This walk-through concerns a DUF3788 family protein from Bacteria and a small three-helix binder designed against it.

Target sequence: MRPDTPVSGTHQNAFIGRIDEPGAGELGTALGSAKALWDGLVAGIVAQHGADQEWKSYSPKSGWALRLKRGKRTILWLSPFDGCFEVLFILGDKALAAARHSGLSARGLRALEQAIRYPEGTGVRLLVKGPADLPVIQKLAVLKLEH

Starting binder sequence: QPSFEELLEKLANLGGPGDDIFQIIMLLDDRRDDEDDEKKTIKIAARYLKEYKEKEKEKEKEKEQ

Every structure and verdict below is a prediction model's view of the interface, computed rather than measured in a lab.

## Mutant 1: Q23N and D29L

Both edits fell on the binder's second helix. In the parent sequence, Q23 lay against the target's L88 and G123 and hydrogen-bonded to R125. D29 formed salt bridges with the target's K56 and R67, and also met Y58. Predicted binding was unchanged. N23 kept the hydrogen bond to R125 and added one to Y118, while L29 gave up both salt bridges and rested on Y58 and W77. Apolar contact may have made up for the lost charge pairing, but with two edits together this stayed uncertain. The parent sequence was kept.

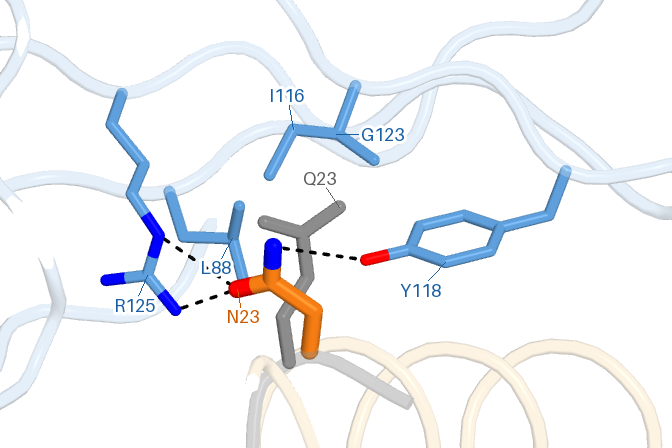
Close-up of Q23N, with the old side chain in gray, the new one in orange and the target's L88, I116, Y118, G123 and R125 in blue. Dashes in these pictures mark polar contacts in a single prediction; the text counts only contacts that most of the models share.

## Mutant 2: E9N and I44N

E9, on the binder's first helix, only grazed the target's Y58 and S59. I44, on the third helix, sat against the target's E120. This double mutant was level with its parent by the score. N9 still skimmed Y58, and N44 still rested on E120. Both positions probably lay at the rim, where a change of polarity or charge costs little. The parent sequence stayed as it was.

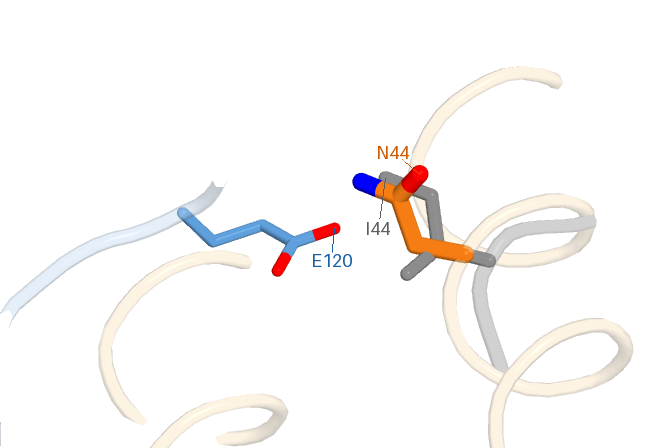
Close-up of I44N beside the target's E120.

## Mutant 3: R31Y

R31, on the binder's second helix, lay against the target's E120 without a recorded salt bridge. Replacing it with tyrosine brought a predicted gain, a plain one. Y31 covered the same E120. Nearby, the binder's D30 lost its hydrogen bond to the target's T74 but reached I90, and the binder's D34 formed a salt bridge with the target's R73. An aromatic ring may simply offer more surface here than arginine's flexible chain. R31Y was carried forward into the new parent sequence.

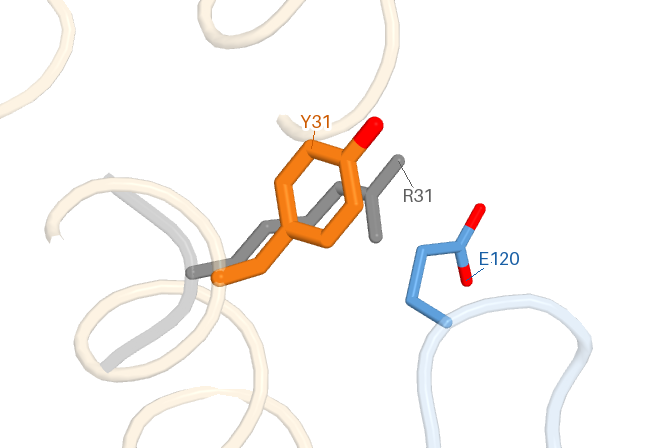
Close-up of R31Y beside the target's E120.

## Mutant 4: Q23E

In the new parent sequence, the binder's Q23 touched the target's L88, G123 and R125. The edit put a negative charge there. By the score, the mutant neither gained nor lost. E23 formed a salt bridge with the target's R125 and a hydrogen bond to Y118, as its charge would suggest. The extra pairing may have been offset by the cost of stripping water from both charges. The parent sequence was retained.

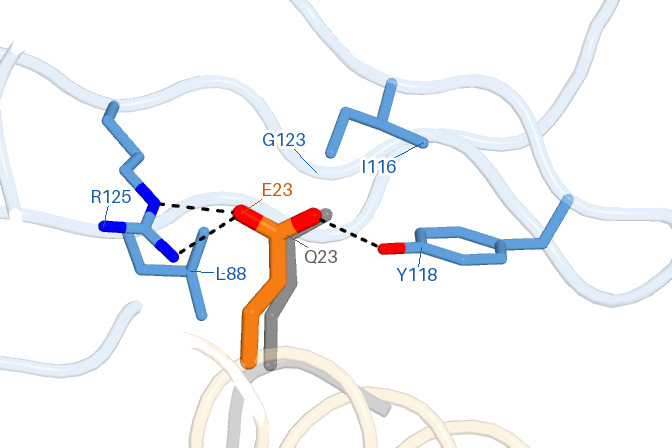
Close-up of Q23E, with the target's L88, I116, Y118, G123 and R125.

## Mutant 5: L8V and D33E

L8, on the binder's first helix, packed against the target's Y58. D33, toward the end of the second helix, paired with the target's R67 and lay along K72. Together the two edits left predicted binding unchanged. V8 still met Y58, and E33 still paired with R67, though it no longer touched K72. Each replacement kept the character of the original, apolar for apolar and acid for acid, which probably explains the small effect. Neither edit was adopted.

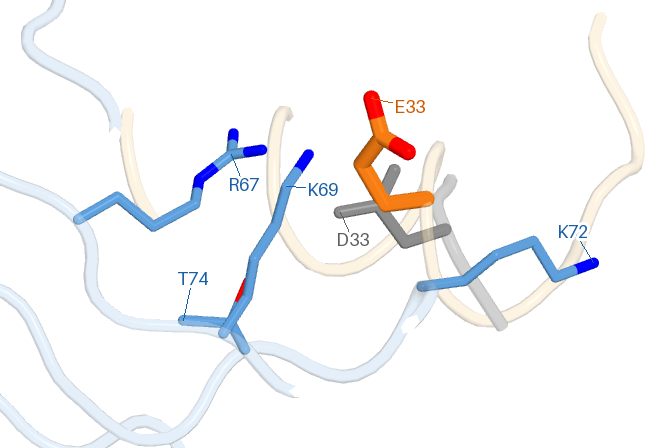
Close-up of D33E, with the target's R67, K69, K72 and T74.

## Mutant 6: N13M and D33E

D33E returned with a different partner. N13, on the binder's first helix, hydrogen-bonded to the target's K61 through its backbone. This mutant, too, matched its parent in silico. M13 kept that bond, as expected of a contact that does not depend on the side chain, and E33 again held R67. Elsewhere, the binder's D30 exchanged its salt bridge with the target's K144 for hydrogen bonds to T74 and W77. The parent sequence did not change.

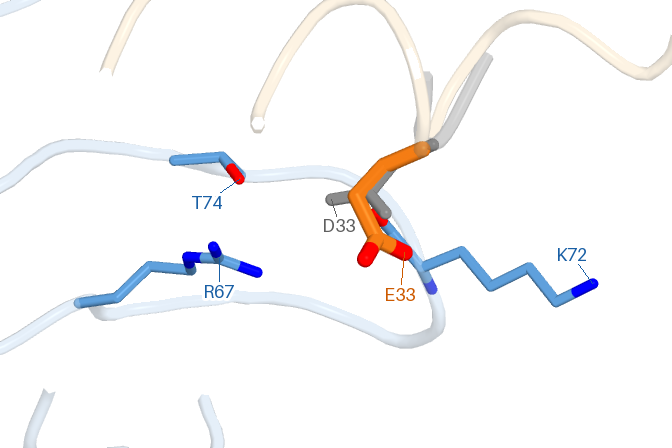
Close-up of D33E in this second pairing, with the target's R67, K72 and T74.

## Mutant 7: P17L

P17 sat in the loop between the binder's first two helices and came only marginally near the target's K61. Leucine there made no appreciable difference to the modelled interaction. L17 had no lasting contact with the target, although the binder's D20 and D30 picked up hydrogen bonds to the target's Y118 and T74. A side chain that faces away from the partner has little direct influence on binding, which is the likely reading here. The proline was kept.

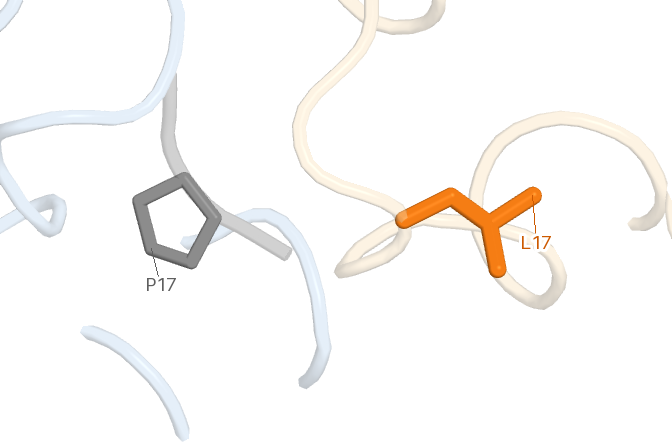
Close-up of P17L, the old binder laid onto the new pose, with no target residue close enough to be drawn.

## Mutant 8: M26L and D30T

Both edits lay on the binder's second helix. M26 packed against the target's W77 and L88. D30 touched the target's I90 and formed a salt bridge with K144. The double mutant was superior by the score, and by a large margin. L26 kept its two partners and added the target's Y58 and A65. T30 gave up the salt bridge, kept I90, and gained contact with T74 and a hydrogen bond to W77. A small, uncharged side chain may suit this partly apolar spot better than an acid. The edits were never separated, so neither can claim the gain. Both went into the new parent sequence.

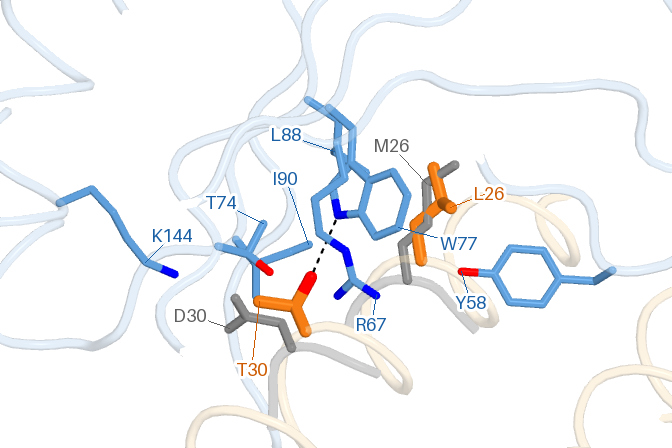
Close-up of M26L and D30T, with the target's Y58, R67, T74, W77, L88, I90 and K144.

## Mutant 9: P17L

The loop edit was tried again in the new parent sequence, where P17 had no steady contact with the target. Its predicted binding stayed about the same. L17 made no contact either. Around it, the binder's D20 lost its hydrogen bond to the target's Y118 and D33 its salt bridge with R67, while the binder's D19 paired with R125. These shifts among surface charges seemed to balance out. The parent sequence stood.

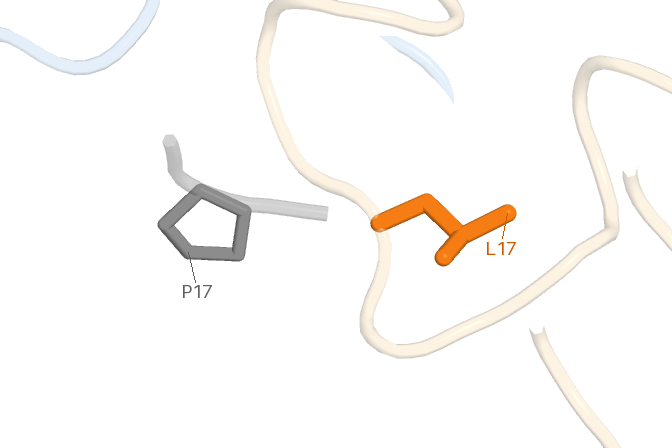
Close-up of P17L in the newer parent, the old binder laid onto the new pose, with no target residue close enough to be drawn.

## Mutant 10: Q23E

Here Q23 packed on the target's L88 and R125 and hydrogen-bonded to R125. Glutamate replaced it, and the score barely moved. E23 converted the bond to R125 into a salt bridge and added a hydrogen bond to Y118, while the binder's L26 lost touch with the target's A65. As before, the new charge was well matched to R125 but brought no net benefit, perhaps because glutamine already served that arginine adequately. The glutamine remained.

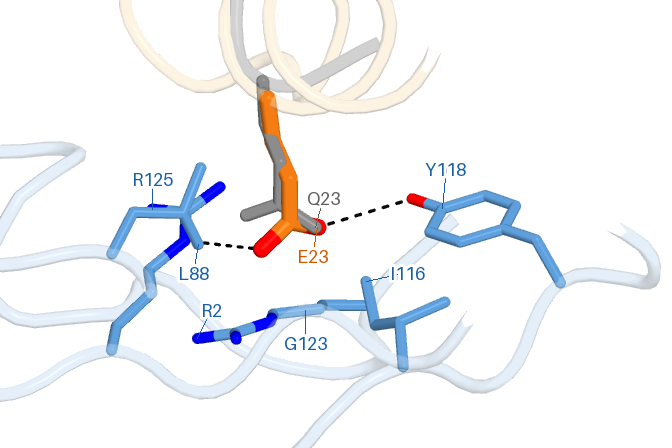
Close-up of Q23E in the newer parent, with the target's R2, L88, I116, Y118, G123 and R125.

## Mutant 11: A12G and T30A

A12, on the binder's first helix, packed on the target's Y58. T30 touched the target's T74 and I90 and hydrogen-bonded to W77. Trimming both side chains gave a predicted loss, a plain one. G12 left Y58 and only brushed S59 and K61. A30 kept T74 and I90 but could not keep the hydrogen bond to W77, since alanine's side chain has no polar group. Either change could be responsible, and glycine may also have loosened the helix. The parent sequence was kept.

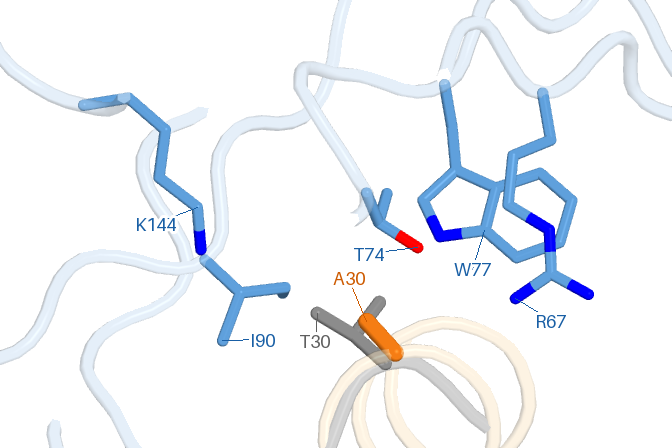
Close-up of T30A, with the target's R67, T74, W77, I90 and K144.

## Mutant 12: E9Q and L26F

E9 skimmed the target's Y58, while L26 packed among Y58, A65, W77 and L88. The edits removed a charge at the first position and put an aromatic ring at the second. In silico, the result was a draw. F26 touched the same four target residues, but the binder's F22 lost its contacts with Y58 and A65. The larger ring may have crowded its neighbor, cancelling any benefit. Neither edit was taken up.

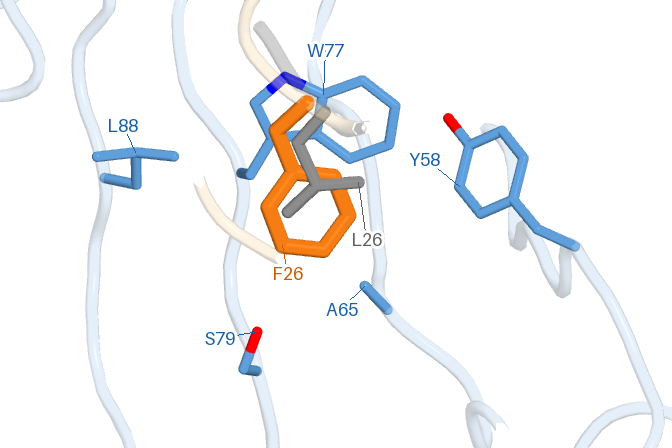
Close-up of L26F, with the target's Y58, A65, W77, S79 and L88.

## Mutant 13: Q23L

This edit removed the polar group of Q23, and with it the hydrogen bond to the target's R125. Even so, predicted binding held steady. L23 packed on the target's L88, I116 and Y118 instead. Apolar contact probably stood in for the lost polar one, as the surroundings offer partners for both. The parent sequence was unaltered.

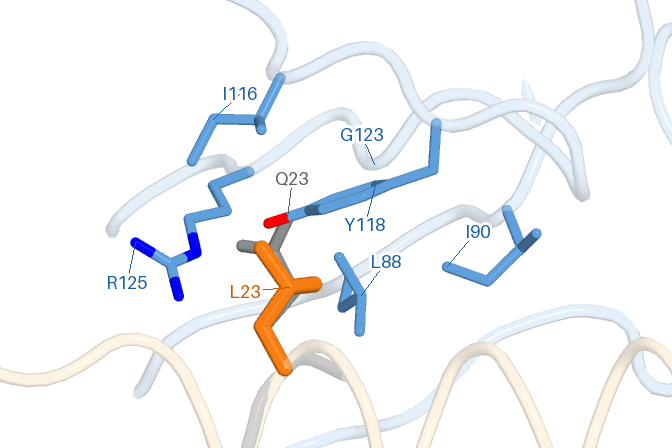
Close-up of Q23L, with the target's L88, I90, I116, Y118, G123 and R125.

## Mutant 14: A12K and D20N

A12 rested on the target's Y58, and D20, at the start of the binder's second helix, hydrogen-bonded to Y118. After the two edits, the modelled interaction became much weaker. K12 lost Y58 and hovered near S59 and K61, and N20 lost its hydrogen bond. The binder's N13 also dropped its bond to the target's S59. A long, positively charged side chain close to the target's K61 is a plausible culprit, though D20N may have contributed. Both edits were dropped.

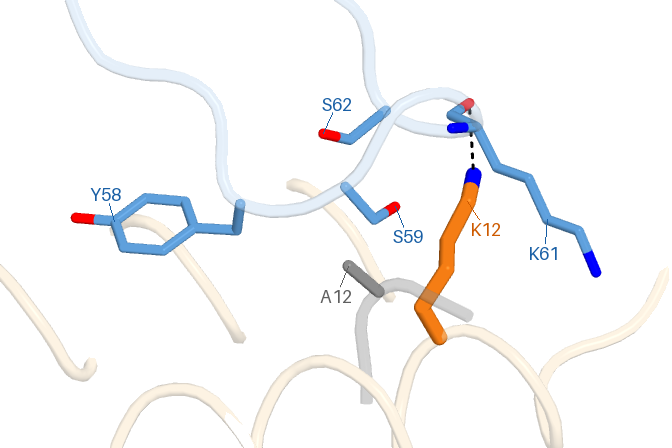
Close-up of A12K, with the target's Y58, S59, K61 and S62.

## Mutant 15: L27F

L27, on the binder's second helix, packed on the target's I90, Y118 and E120. Phenylalanine in its place underperformed in silico, clearly but not drastically. F27 held all three contacts and added G121, yet the binder's D20 and Q23 lost their hydrogen bonds to the target's Y118 and R125. The bulkier ring may have disturbed the fit around it. The leucine was retained.

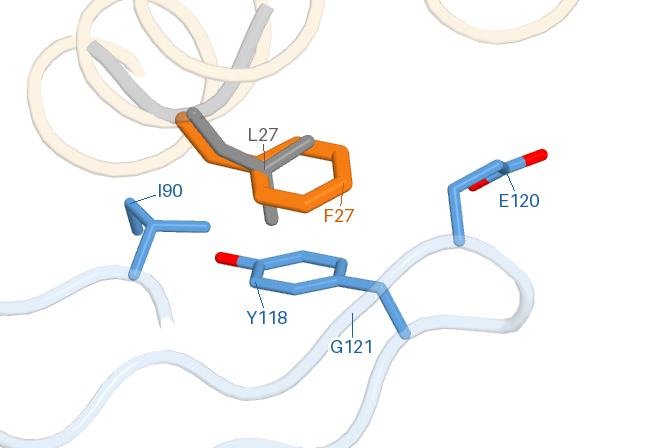
Close-up of L27F, with the target's I90, Y118, E120 and G121.

## Mutant 16: A12I

This time A12 was changed alone, to a larger apolar residue. The mutant was inferior by the score, a plain loss. I12 still packed on the target's Y58 and reached S59, K61 and S62 as well, while the binder's N13 lost its hydrogen bond to S59. More contact did not mean better predicted binding; the extra bulk probably strained a close approach. Alanine stayed in the parent sequence.

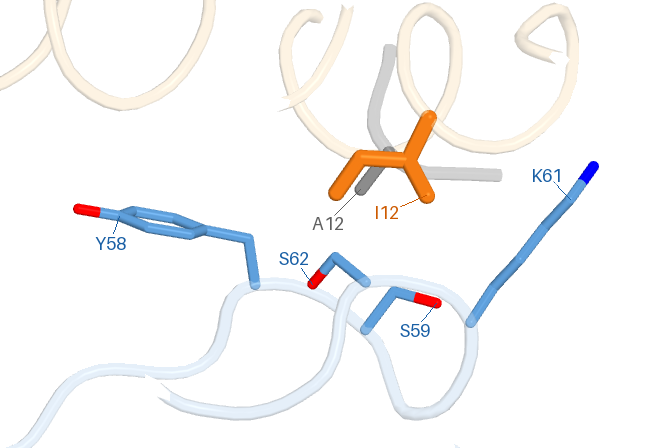
Close-up of A12I, with the target's Y58, S59, K61 and S62.

## Mutant 17: I24L and R47Y

I24, on the binder's second helix, packed on the target's Y118. R47, on the third, formed a salt bridge with E120. Making both edits left the prediction essentially where it was. L24 still covered Y118, as a side chain of similar size and greasiness should, but Y47 had no steady contact with the target. The salt bridge from R47 may therefore have been worth little. The parent sequence remained.

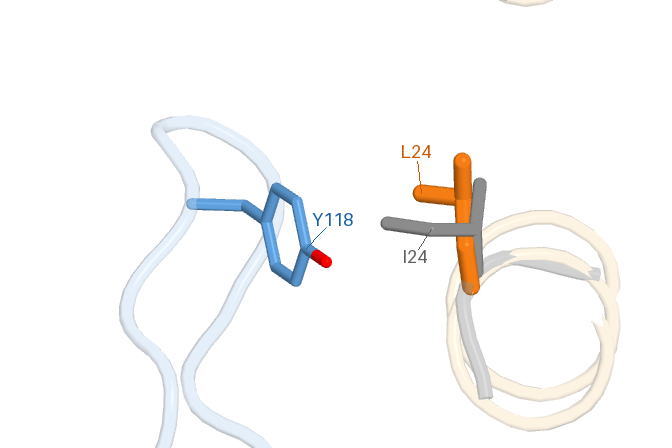
Close-up of I24L beside the target's Y118.

## Mutant 18: D33Y

D33 formed a salt bridge with the target's R67. Tyrosine cannot, and yet the predicted binding was no different. Y33 lay against the target's K72 instead. Contact with the new ring may have compensated for the lost charge pair, or that pair, near the edge, may have counted for little. The aspartate was kept.

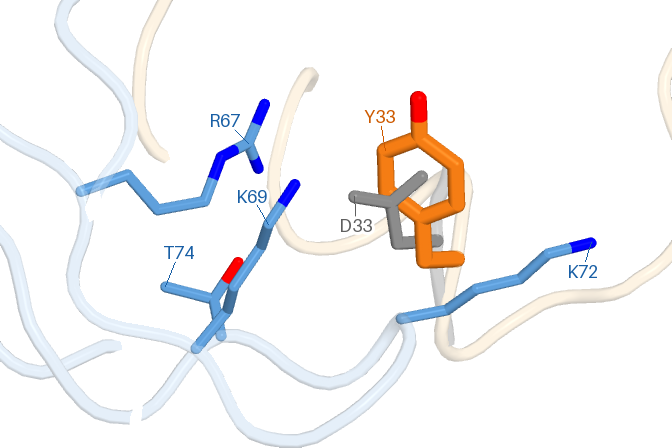
Close-up of D33Y, with the target's R67, K69, K72 and T74.

## Mutant 19: G15E

G15, in the loop after the binder's first helix, passed near the target's K61 without a firm contact. The edit to glutamate was neutral by the score. E15 formed a salt bridge with K61, as opposite charges would, but the binder's D20 lost its hydrogen bond to the target's Y118. An exposed salt bridge often adds little, which may be the case here. The parent sequence was not changed.

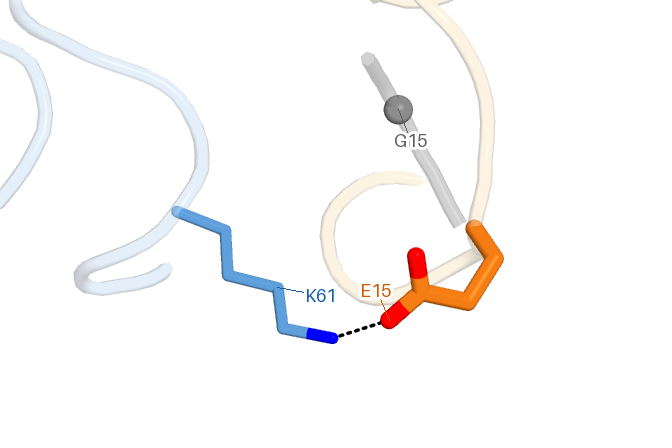
Close-up of G15E beside the target's K61, the old binder laid onto the new pose.

## The final design

The best design was the parent sequence set by mutant 8, which differs from the starting binder by R31Y, M26L and D30T. It was predicted to be far better than the start.

Final binder sequence: QPSFEELLEKLANLGGPGDDIFQIILLLDTYRDDEDDEKKTIKIAARYLKEYKEKEKEKEKEKEQ

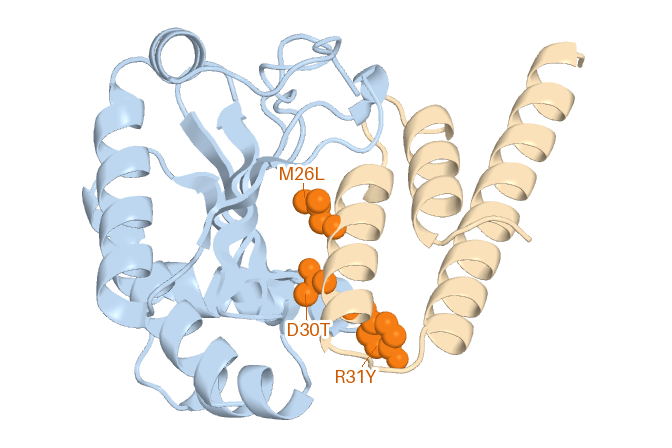
The whole final complex, with the target in pale blue, the binder in pale orange and the side chains that differ from the start as orange spheres.

## What this target wants from a binder

The predictions favor a second helix with an apolar face. Positions 24, 26 and 27 cover the target's Y58, A65, W77, L88, I90 and Y118. Leucine is the safest choice at 27, where phenylalanine alone cost binding. At 26, leucine arrived with the large gain and phenylalanine did no better, though both were tested only alongside other edits.

Position 12 needs a small side chain against the target's Y58. Isoleucine alone was worse, and glycine and lysine both appeared in losing pairs, so alanine is the one to keep. At 30, a small residue that can hydrogen-bond, such as threonine, looks favorable near the target's T74, W77 and I90, though its share of the gain was never isolated. At 31, tyrosine against the target's E120 is the one gain tied to a single edit.

Other positions are forgiving. Position 23 tolerated polar, acidic and apolar side chains, and 33 accepted glutamate or tyrosine. Acids can pair with the target's K61, R67 and R125, but adding such pairs at 15 or 23 brought no predicted improvement. What to avoid is bulk or positive charge at 12, a larger ring at 27, and the assumption that more contacts must mean stronger binding.